# Fitting a helical minibinder to a DNA binding protein

This site on a DNA binding protein asks a binder to cover greasy side chains while accommodating the charges around them. Its strands expose tryptophan, valine, methionine and leucine among lysines, arginines and a glutamate, groups that are costly to take out of water without a partner.

Target sequence: MSKKVSQRFTFPVAKLIFPYIVTPDTEYGEVYQVTICIPTKEQADELVAKMESKDARLKGTIKYTERDGEFLFKVKQKKHVDWMQDGERKSAVMKPIVLTSDNKPYDGPNPWGGSTGEVGILIETQKGARGKGTITALRLRGVRLHEIVSGGDGEDDPLFGGGFTEEEDKPEDVFGEDFDDEDAPI

Starting minibinder, 66 residues: NKDMEYKKYAIDLIYRGLEYAPKDSARALDEMIQDDDLSDSVRDFAFDMLEILEIQVMHRKLEESQ

Computed backbone of the complex, before any changes:
């Protein structure tokens, strides 16, 4: 009966472009974002079907863009969520979780395009233009990086993070299971 | 304003969730989101608070695991 959909999803290991995942893109406000490149239409359509199967209200709402033979999913999260509390403006930062392939925090700069990783998202509905209709948003929640291409401000070779493992075939849903686990100490 | 009181409650839930009861607070926020008797403004606010709680709990768990 909810008018609002909120569902979690994790993309498979894929090529990433424009990865503003450590520091946000600032062109139109501060927005964390990344574009996920899926190599075939069949795979992209399977991902759309998988996302839409989570809730009937999502049917027909998940979109991608085809460009140069690739199938692109753009996912975003505004850096700040603001509210008023006792006459003061308060803010929270919605920074995505960024991990290396061994599930440790990534502490480097935004990777360059061509890096690969798994992207975790929240699928939610929101109001369309002028508050009319409903659209589906893919909210960036986290990235687990695999192959890292990073030059910093220049000429460094790709950074191979500590201890890549074979765990990429064994996905851990780090992004989506916090509330089903009762062993959290808090 | 009843909307204001509900929003204050949602804020209190996020502080409790961040302090010691994240699952209870998340559940309570989800109940607000699903409550058709609450205004859209309140339900949207509760949704924003739940998103903040979820991402901050994830960061805390990452820090605790090292």
């Amino acid at each position: 009966m909810s008018k609002k959909v909120s569902q979690r999803f994790t993309f498979p290991v894929a090529k990433l472009i424009f990865p503003y995942i450590v520091t946000p893109d600032t062109e139109y406000g501060e927005v964390y974002q990344v574009t996920i490149c899926i190599p075939t239409k069949e795979q992209a359509d399977e991902l759309v079907a998988k996302m839409e199967s989570k809730d009937a209200r999502l049917k027909g709402t998940i979109k991608y863009t085809e460009r140069d033979g690739e199938f692109l999913f753009k996912v975003k999260q505004k850096k700040h969520v603001d509210w008023m509390q006792d006459g003061e403006r308060k803010s929270a930062v919605m920074k995505p979780i960024v991990l290396t392939s061994d599930n440790k925090p990534y502490d480097g700069p935004n990777p360059w395009g061509g890096s690969t990783g798994e992207v975790g998202i929240l699928i939610e509905t929101q109001k369309g233009a002028r508050g009319k209709g409903t659209i589906t948003a893919l909210r960036l929640r986290g990235v687990r990086l695999h192959e890292i291409v990073s030059g910093g401000d220049g000429e460094d070779d790709p950074l191979f993070g500590g201890g890549f493992t074979e765990e990429e075939d064994k996905p851990e849903d780090v992004f989506g299971e916090d509330f089903d686990d009762e062993d959290a100490p808090i | 304003n009843k909307d204001m009181e509900y929003k204050k409650y949602a804020i209190d839930l996020i502080y409790r969730g961040l302090e010691y009861a994240p699952k209870d607070s998340a559940r309570a926020l989800d109940e607000m989101i699903q409550d058709d008797d609450l205004s859209d403004s309140v339900r949207d606010f509760a949704f924003d608070m739940l998103e903040i709680l979820e991402i901050q709990v994830m960061h805390r768990k990452l820090e605790e695991s090292q």

Binder helix 3 supplies most of the starting interface, with Phe45 and Met49 against target Trp83 and Met58 and Leu62 against target Ile97. Each candidate makes one swap in the best design so far and is compared with it. All structures and binding effects here are computed predictions, not measurements.

## p.Gln66Val

With p.Gln66Val, the modelled interface deteriorates. The binder's terminal glutamine only grazes target Pro105, and the valine candidate cannot be placed reliably, so the contacts offer no clear cause.

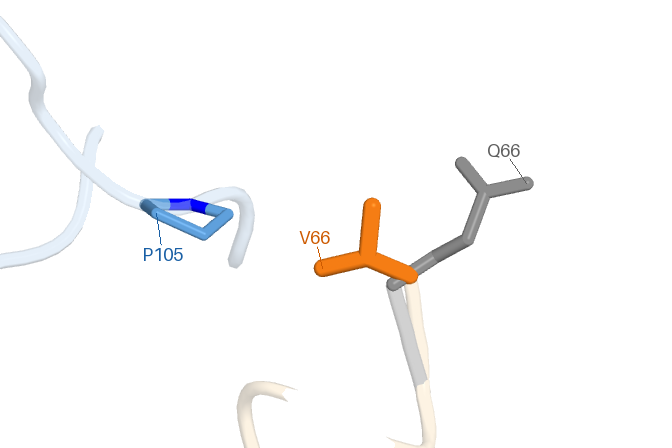
The p.Gln66Val swap near target Pro105, with the old side chain gray, the new one orange and the target residue blue. These views use one predicted model apiece and draw its polar contacts as dashes; a bond that most other predictions lack is treated as absent in the text.

## p.Tyr20Trp

The modelled interface deteriorates with p.Tyr20Trp. Binder Tyr20 sits in a loop without lasting contact with the target. The larger ring leaves the binding arrangement uncertain and the result unexplained.

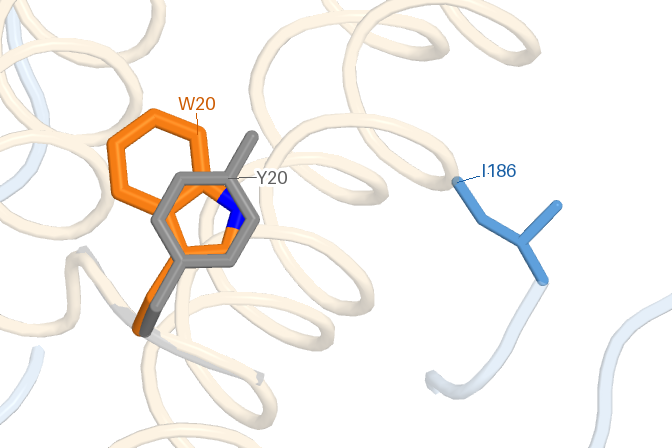
The p.Tyr20Trp swap, shown with target Ile186.

## p.Asp36Gln

After p.Asp36Gln, the modelled interface deteriorates. This binder loop aspartate brushes target Met1. Glutamine is longer and uncharged, but without a dependable model of the complex neither property can be blamed.

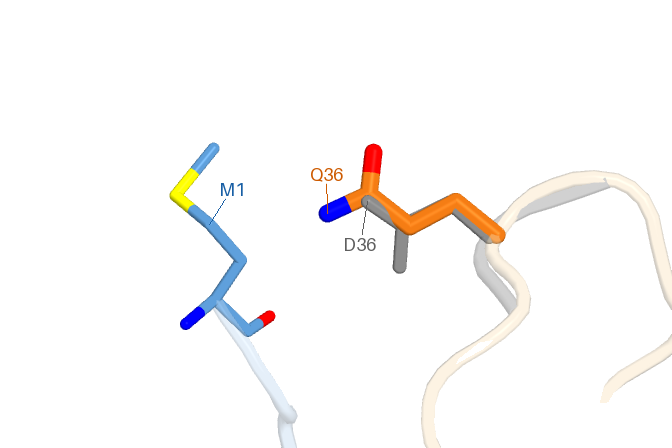
The p.Asp36Gln candidate laid onto the earlier pose, beside target Met1.

## p.Arg60Val

The p.Arg60Val swap makes the modelled interface deteriorate. Arg60 lies in binder helix 3 without steadily engaging the target, and the candidate's placement is unresolved. Valine suits helices less well than arginine, so the cost may be indirect.

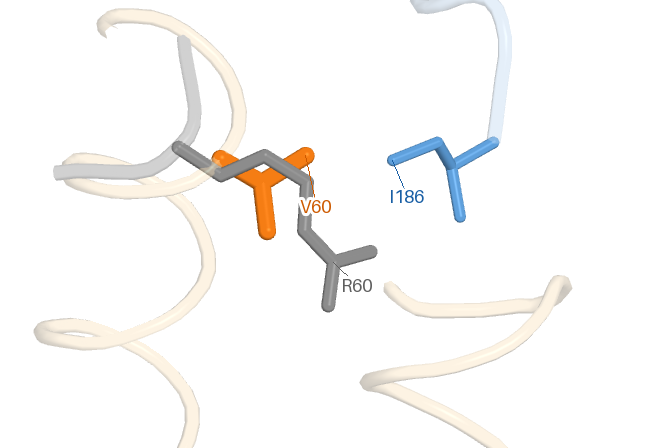
The p.Arg60Val candidate overlaid on the earlier pose, with target Ile186.

## p.Ile55Ser

With p.Ile55Ser in binder helix 3, the modelled interface deteriorates. Isoleucine rests against target Met94, whereas no trustworthy contacts emerge for serine. A small, polar side chain probably covers the methionine poorly.

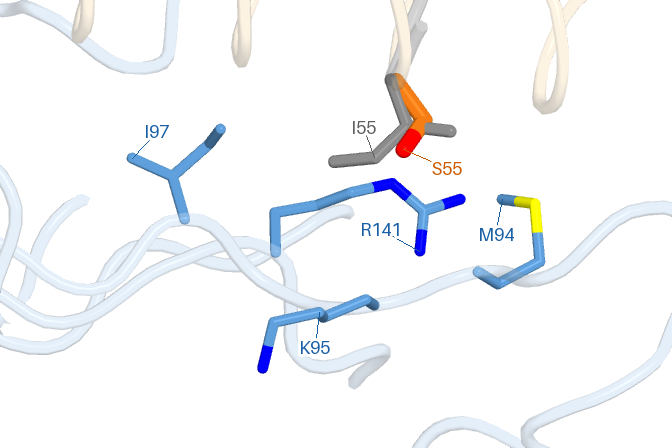
The p.Ile55Ser candidate laid onto the earlier pose, with target Met94, Lys95, Ile97 and Arg141.

## p.Gln66His

The p.Gln66His swap leaves the modelled interface essentially unchanged. Histidine lies against target Pro105, which glutamine only skims. Aromatic rings often pair well with proline, but this contact brings no evident gain, and the starting sequence remains the best design so far.

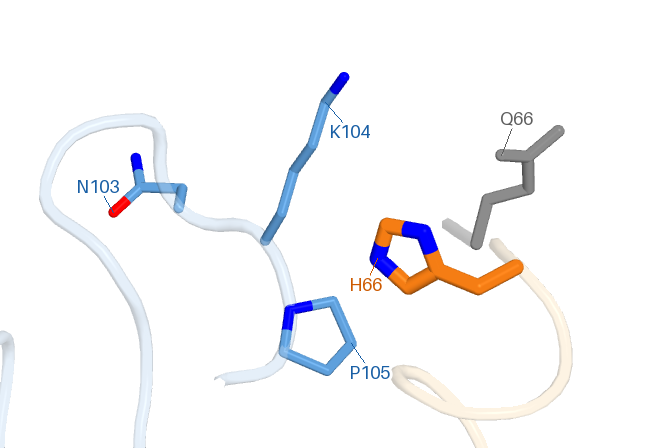
The p.Gln66His swap beside target Asn103, Lys104 and Pro105.

## p.Lys23Tyr

For p.Lys23Tyr, the modelled interface deteriorates. Lys23, in binder helix 2, just reaches target Glu182, while the tyrosine candidate has no well-defined position. Losing a positive charge near the target's acidic tail is a plausible cause.

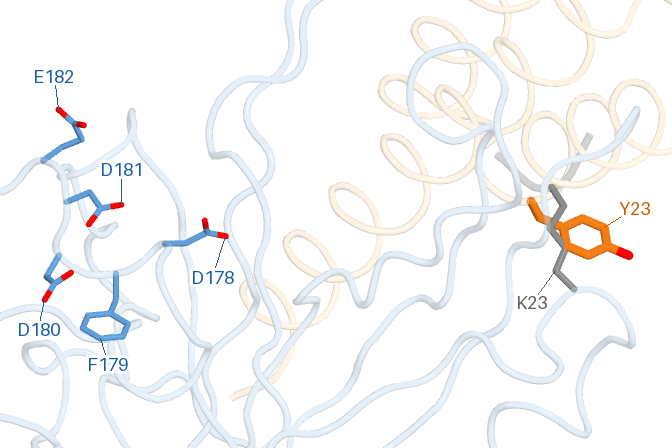
The p.Lys23Tyr swap with target residues Asp178 through Glu182.

## p.Gln66Met

The modelled interface deteriorates on making p.Gln66Met. Glutamine's faint touch on target Pro105 gives way to an uncertain complex. As with valine, a nonpolar end to the binder does not help, for reasons the contacts leave open.

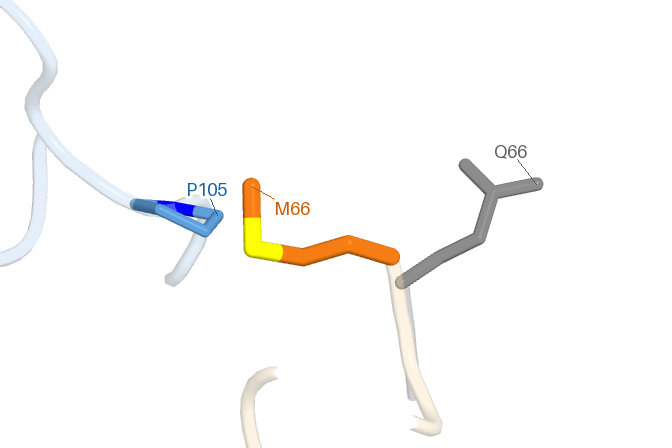
The p.Gln66Met candidate superimposed on the earlier pose, near target Pro105.

## p.Asp36Ile

Under p.Asp36Ile, the modelled interface deteriorates. Aspartate's contact with target Met1 is marginal, and isoleucine's contacts cannot be assigned. Since polar and nonpolar replacements both lose ground, aspartate's charge or its fit to the binder loop may matter.

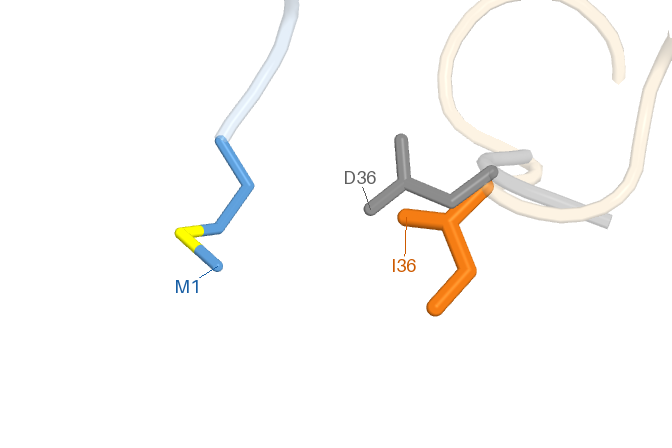
The p.Asp36Ile candidate laid onto the earlier pose, with target Met1.

## p.Phe45Ile

Introducing p.Phe45Ile causes the modelled interface to deteriorate. Phe45 in binder helix 3 leans on target Trp83, and the isoleucine candidate finds no convincing arrangement. A branched aliphatic group likely matches the broad indole less well than a flat ring does.

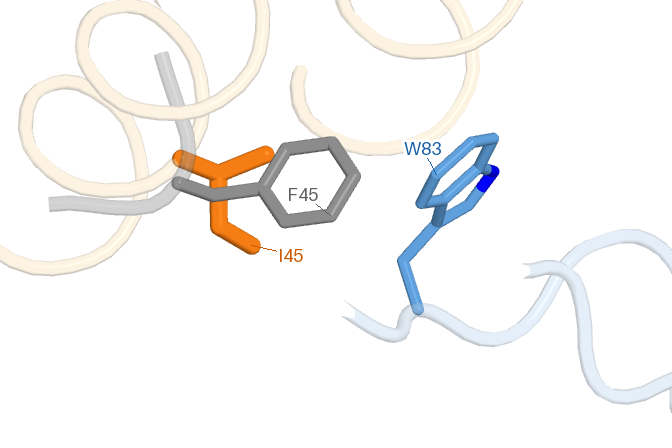
The p.Phe45Ile swap beside target Trp83.

## p.Lys23Phe

With p.Lys23Phe, the modelled interface deteriorates. Lysine lightly meets target Glu182, but where phenylalanine would sit is unclear. The agreement with tyrosine suggests that this binder position prefers a flexible, positive side chain to a neutral ring.

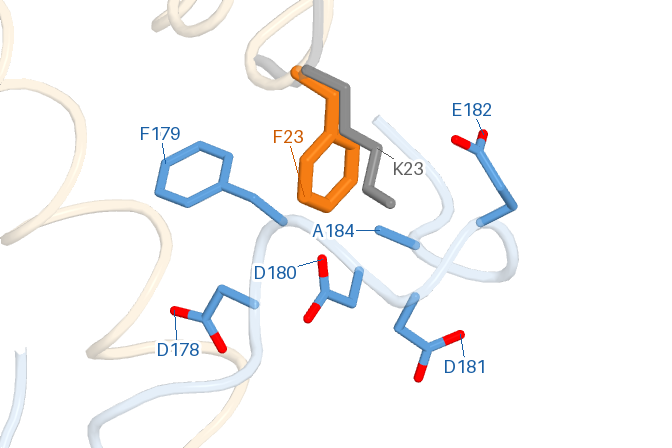
The p.Lys23Phe candidate overlaid on the earlier pose, with target Asp178 through Glu182 and Ala184.

## p.Ile52Leu

The modelled interface deteriorates after p.Ile52Leu. Ile52 in binder helix 3 nestles among target Val81, Trp83, Ala92 and Met94, while the leucine candidate cannot be positioned with confidence. The two side chains are isomers, so shape is a likelier cause than size.

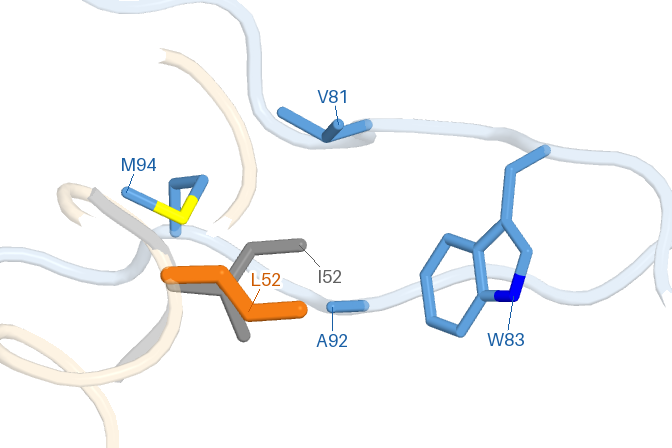
The p.Ile52Leu candidate laid onto the earlier pose, among target Val81, Trp83, Ala92 and Met94.

## p.Ile52Val

With p.Ile52Val, the modelled interface improves greatly. Valine keeps isoleucine's contacts with target Val81 and Ala92, though in this candidate it gives up Trp83 and Met94. The binder shifts on the target, and its Tyr15 gains packing against target Gln85.

Valine is one carbon smaller than isoleucine but also branches next to the backbone, whereas leucine branches farther out. Together, the swaps suggest a tight spot where a compact side chain lets the helix settle better. Val52 is carried forward.

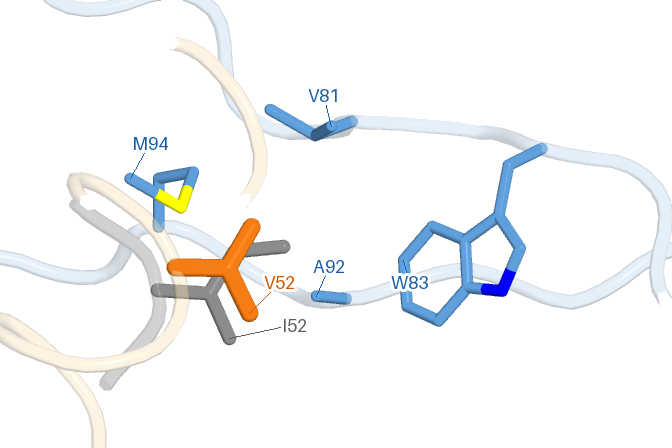
The p.Ile52Val swap among target Val81, Trp83, Ala92 and Met94.

## p.Ile14Leu

Adding p.Ile14Leu improves the modelled interface. Isoleucine in binder helix 1 has no persistent target partner, but leucine reaches target Trp83. Moving the branch outward probably helps enclose the indole.

Elsewhere, binder Lys23 gains a hydrogen bond to the backbone of target Asp181, and binder Ile33 and Glu54 now meet target Lys4 and Phe179, respectively. Packing is lost between binder Asp40 and target Met1, and between binder Glu51 and target Leu122, so the effect may extend beyond the tryptophan. Leu14 joins Val52 in the best design so far.

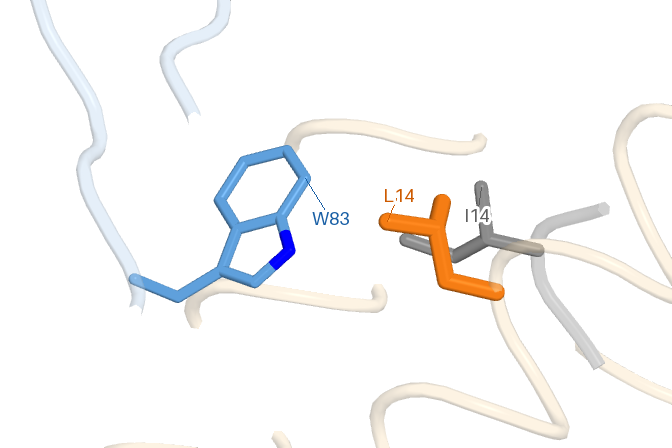
The p.Ile14Leu swap beside target Trp83.

## p.Glu51Met

The modelled interface improves with p.Glu51Met. Glutamate in binder helix 3 forms a salt bridge with target Arg141, but also sits near the like charge of target Glu124. Methionine instead fits against target Gln77, Met94, Leu122 and Arg139. Its flexible, neutral chain presumably adds enough packing, and relieves enough repulsion, to outweigh the lost bridge.

Binder Asp30 gains a hydrogen bond to target Ser6 and binder Asp40 meets target Lys127, although binder Asp44 now lies close to the negative Glu124. Binder Lys23 loses its hydrogen bond to target Asp181, and binder Gln34 leaves target Lys3. Met51 is kept.

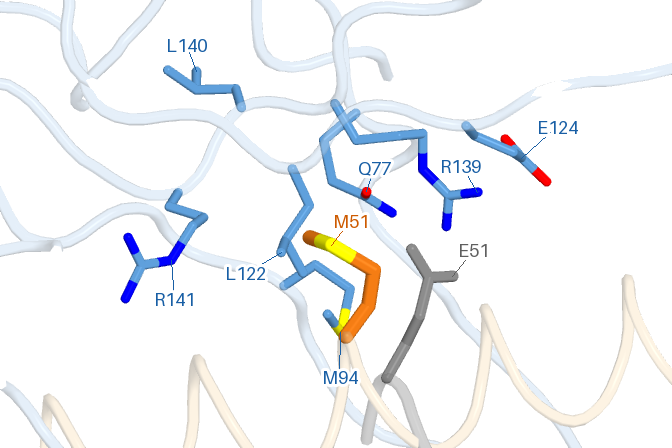
The p.Glu51Met swap with target residues including Gln77, Met94, Leu122, Glu124, Arg139 and Arg141.

## p.Ile14Leu/p.Glu51Met/p.Ile52Val

The best design overall carries p.Ile14Leu/p.Glu51Met/p.Ile52Val. Its modelled interface improves greatly on the start and is predicted with confidence.

Final sequence: NKDMEYKKYAIDLLYRGLEYAPKDSARALDEMIQDDDLSDSVRDFAFDMLMVLEIQVMHRKLEESQ

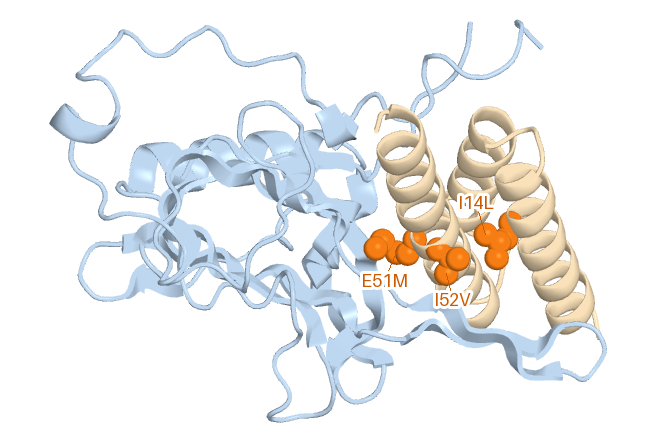
The whole final complex, with the target pale blue, the binder pale orange and the side chains of p.Ile14Leu/p.Glu51Met/p.Ile52Val as orange spheres.

## What this target wants from a binder

The predictions favor carefully shaped nonpolar side chains over the target's strands. Binder position 52 does best with compact valine, which in the final complex touches target Val81 and Ala92 and again reaches Trp83 and Met94. Position 51 prefers methionine to glutamate where greasy and charged target groups meet. Around target Trp83, the binder is better served by leucine at 14 and phenylalanine at 45 than by isoleucine at either, with Ile11, Tyr15 and Met49 completing the cluster. Position 55 favors isoleucine over serine against target Met94.

Other modelled contacts are untested by swaps. Binder Phe47 covers target Leu122, and binder Met58 and Leu62 cover target Ile97. Salt bridges join binder Asp40, Asp48 and Glu54 to target Lys127, Arg139 and the Arg8 and Arg141 pair, respectively.

The predictions argue against leucine at binder position 52, an aromatic ring in place of Lys23 near the acidic tail, and treating peripheral positions such as 20, 36, 60 and 66 as free to change. They favor hydrophobic side chains where the shape matches the target surface, with charged partners retained around that core.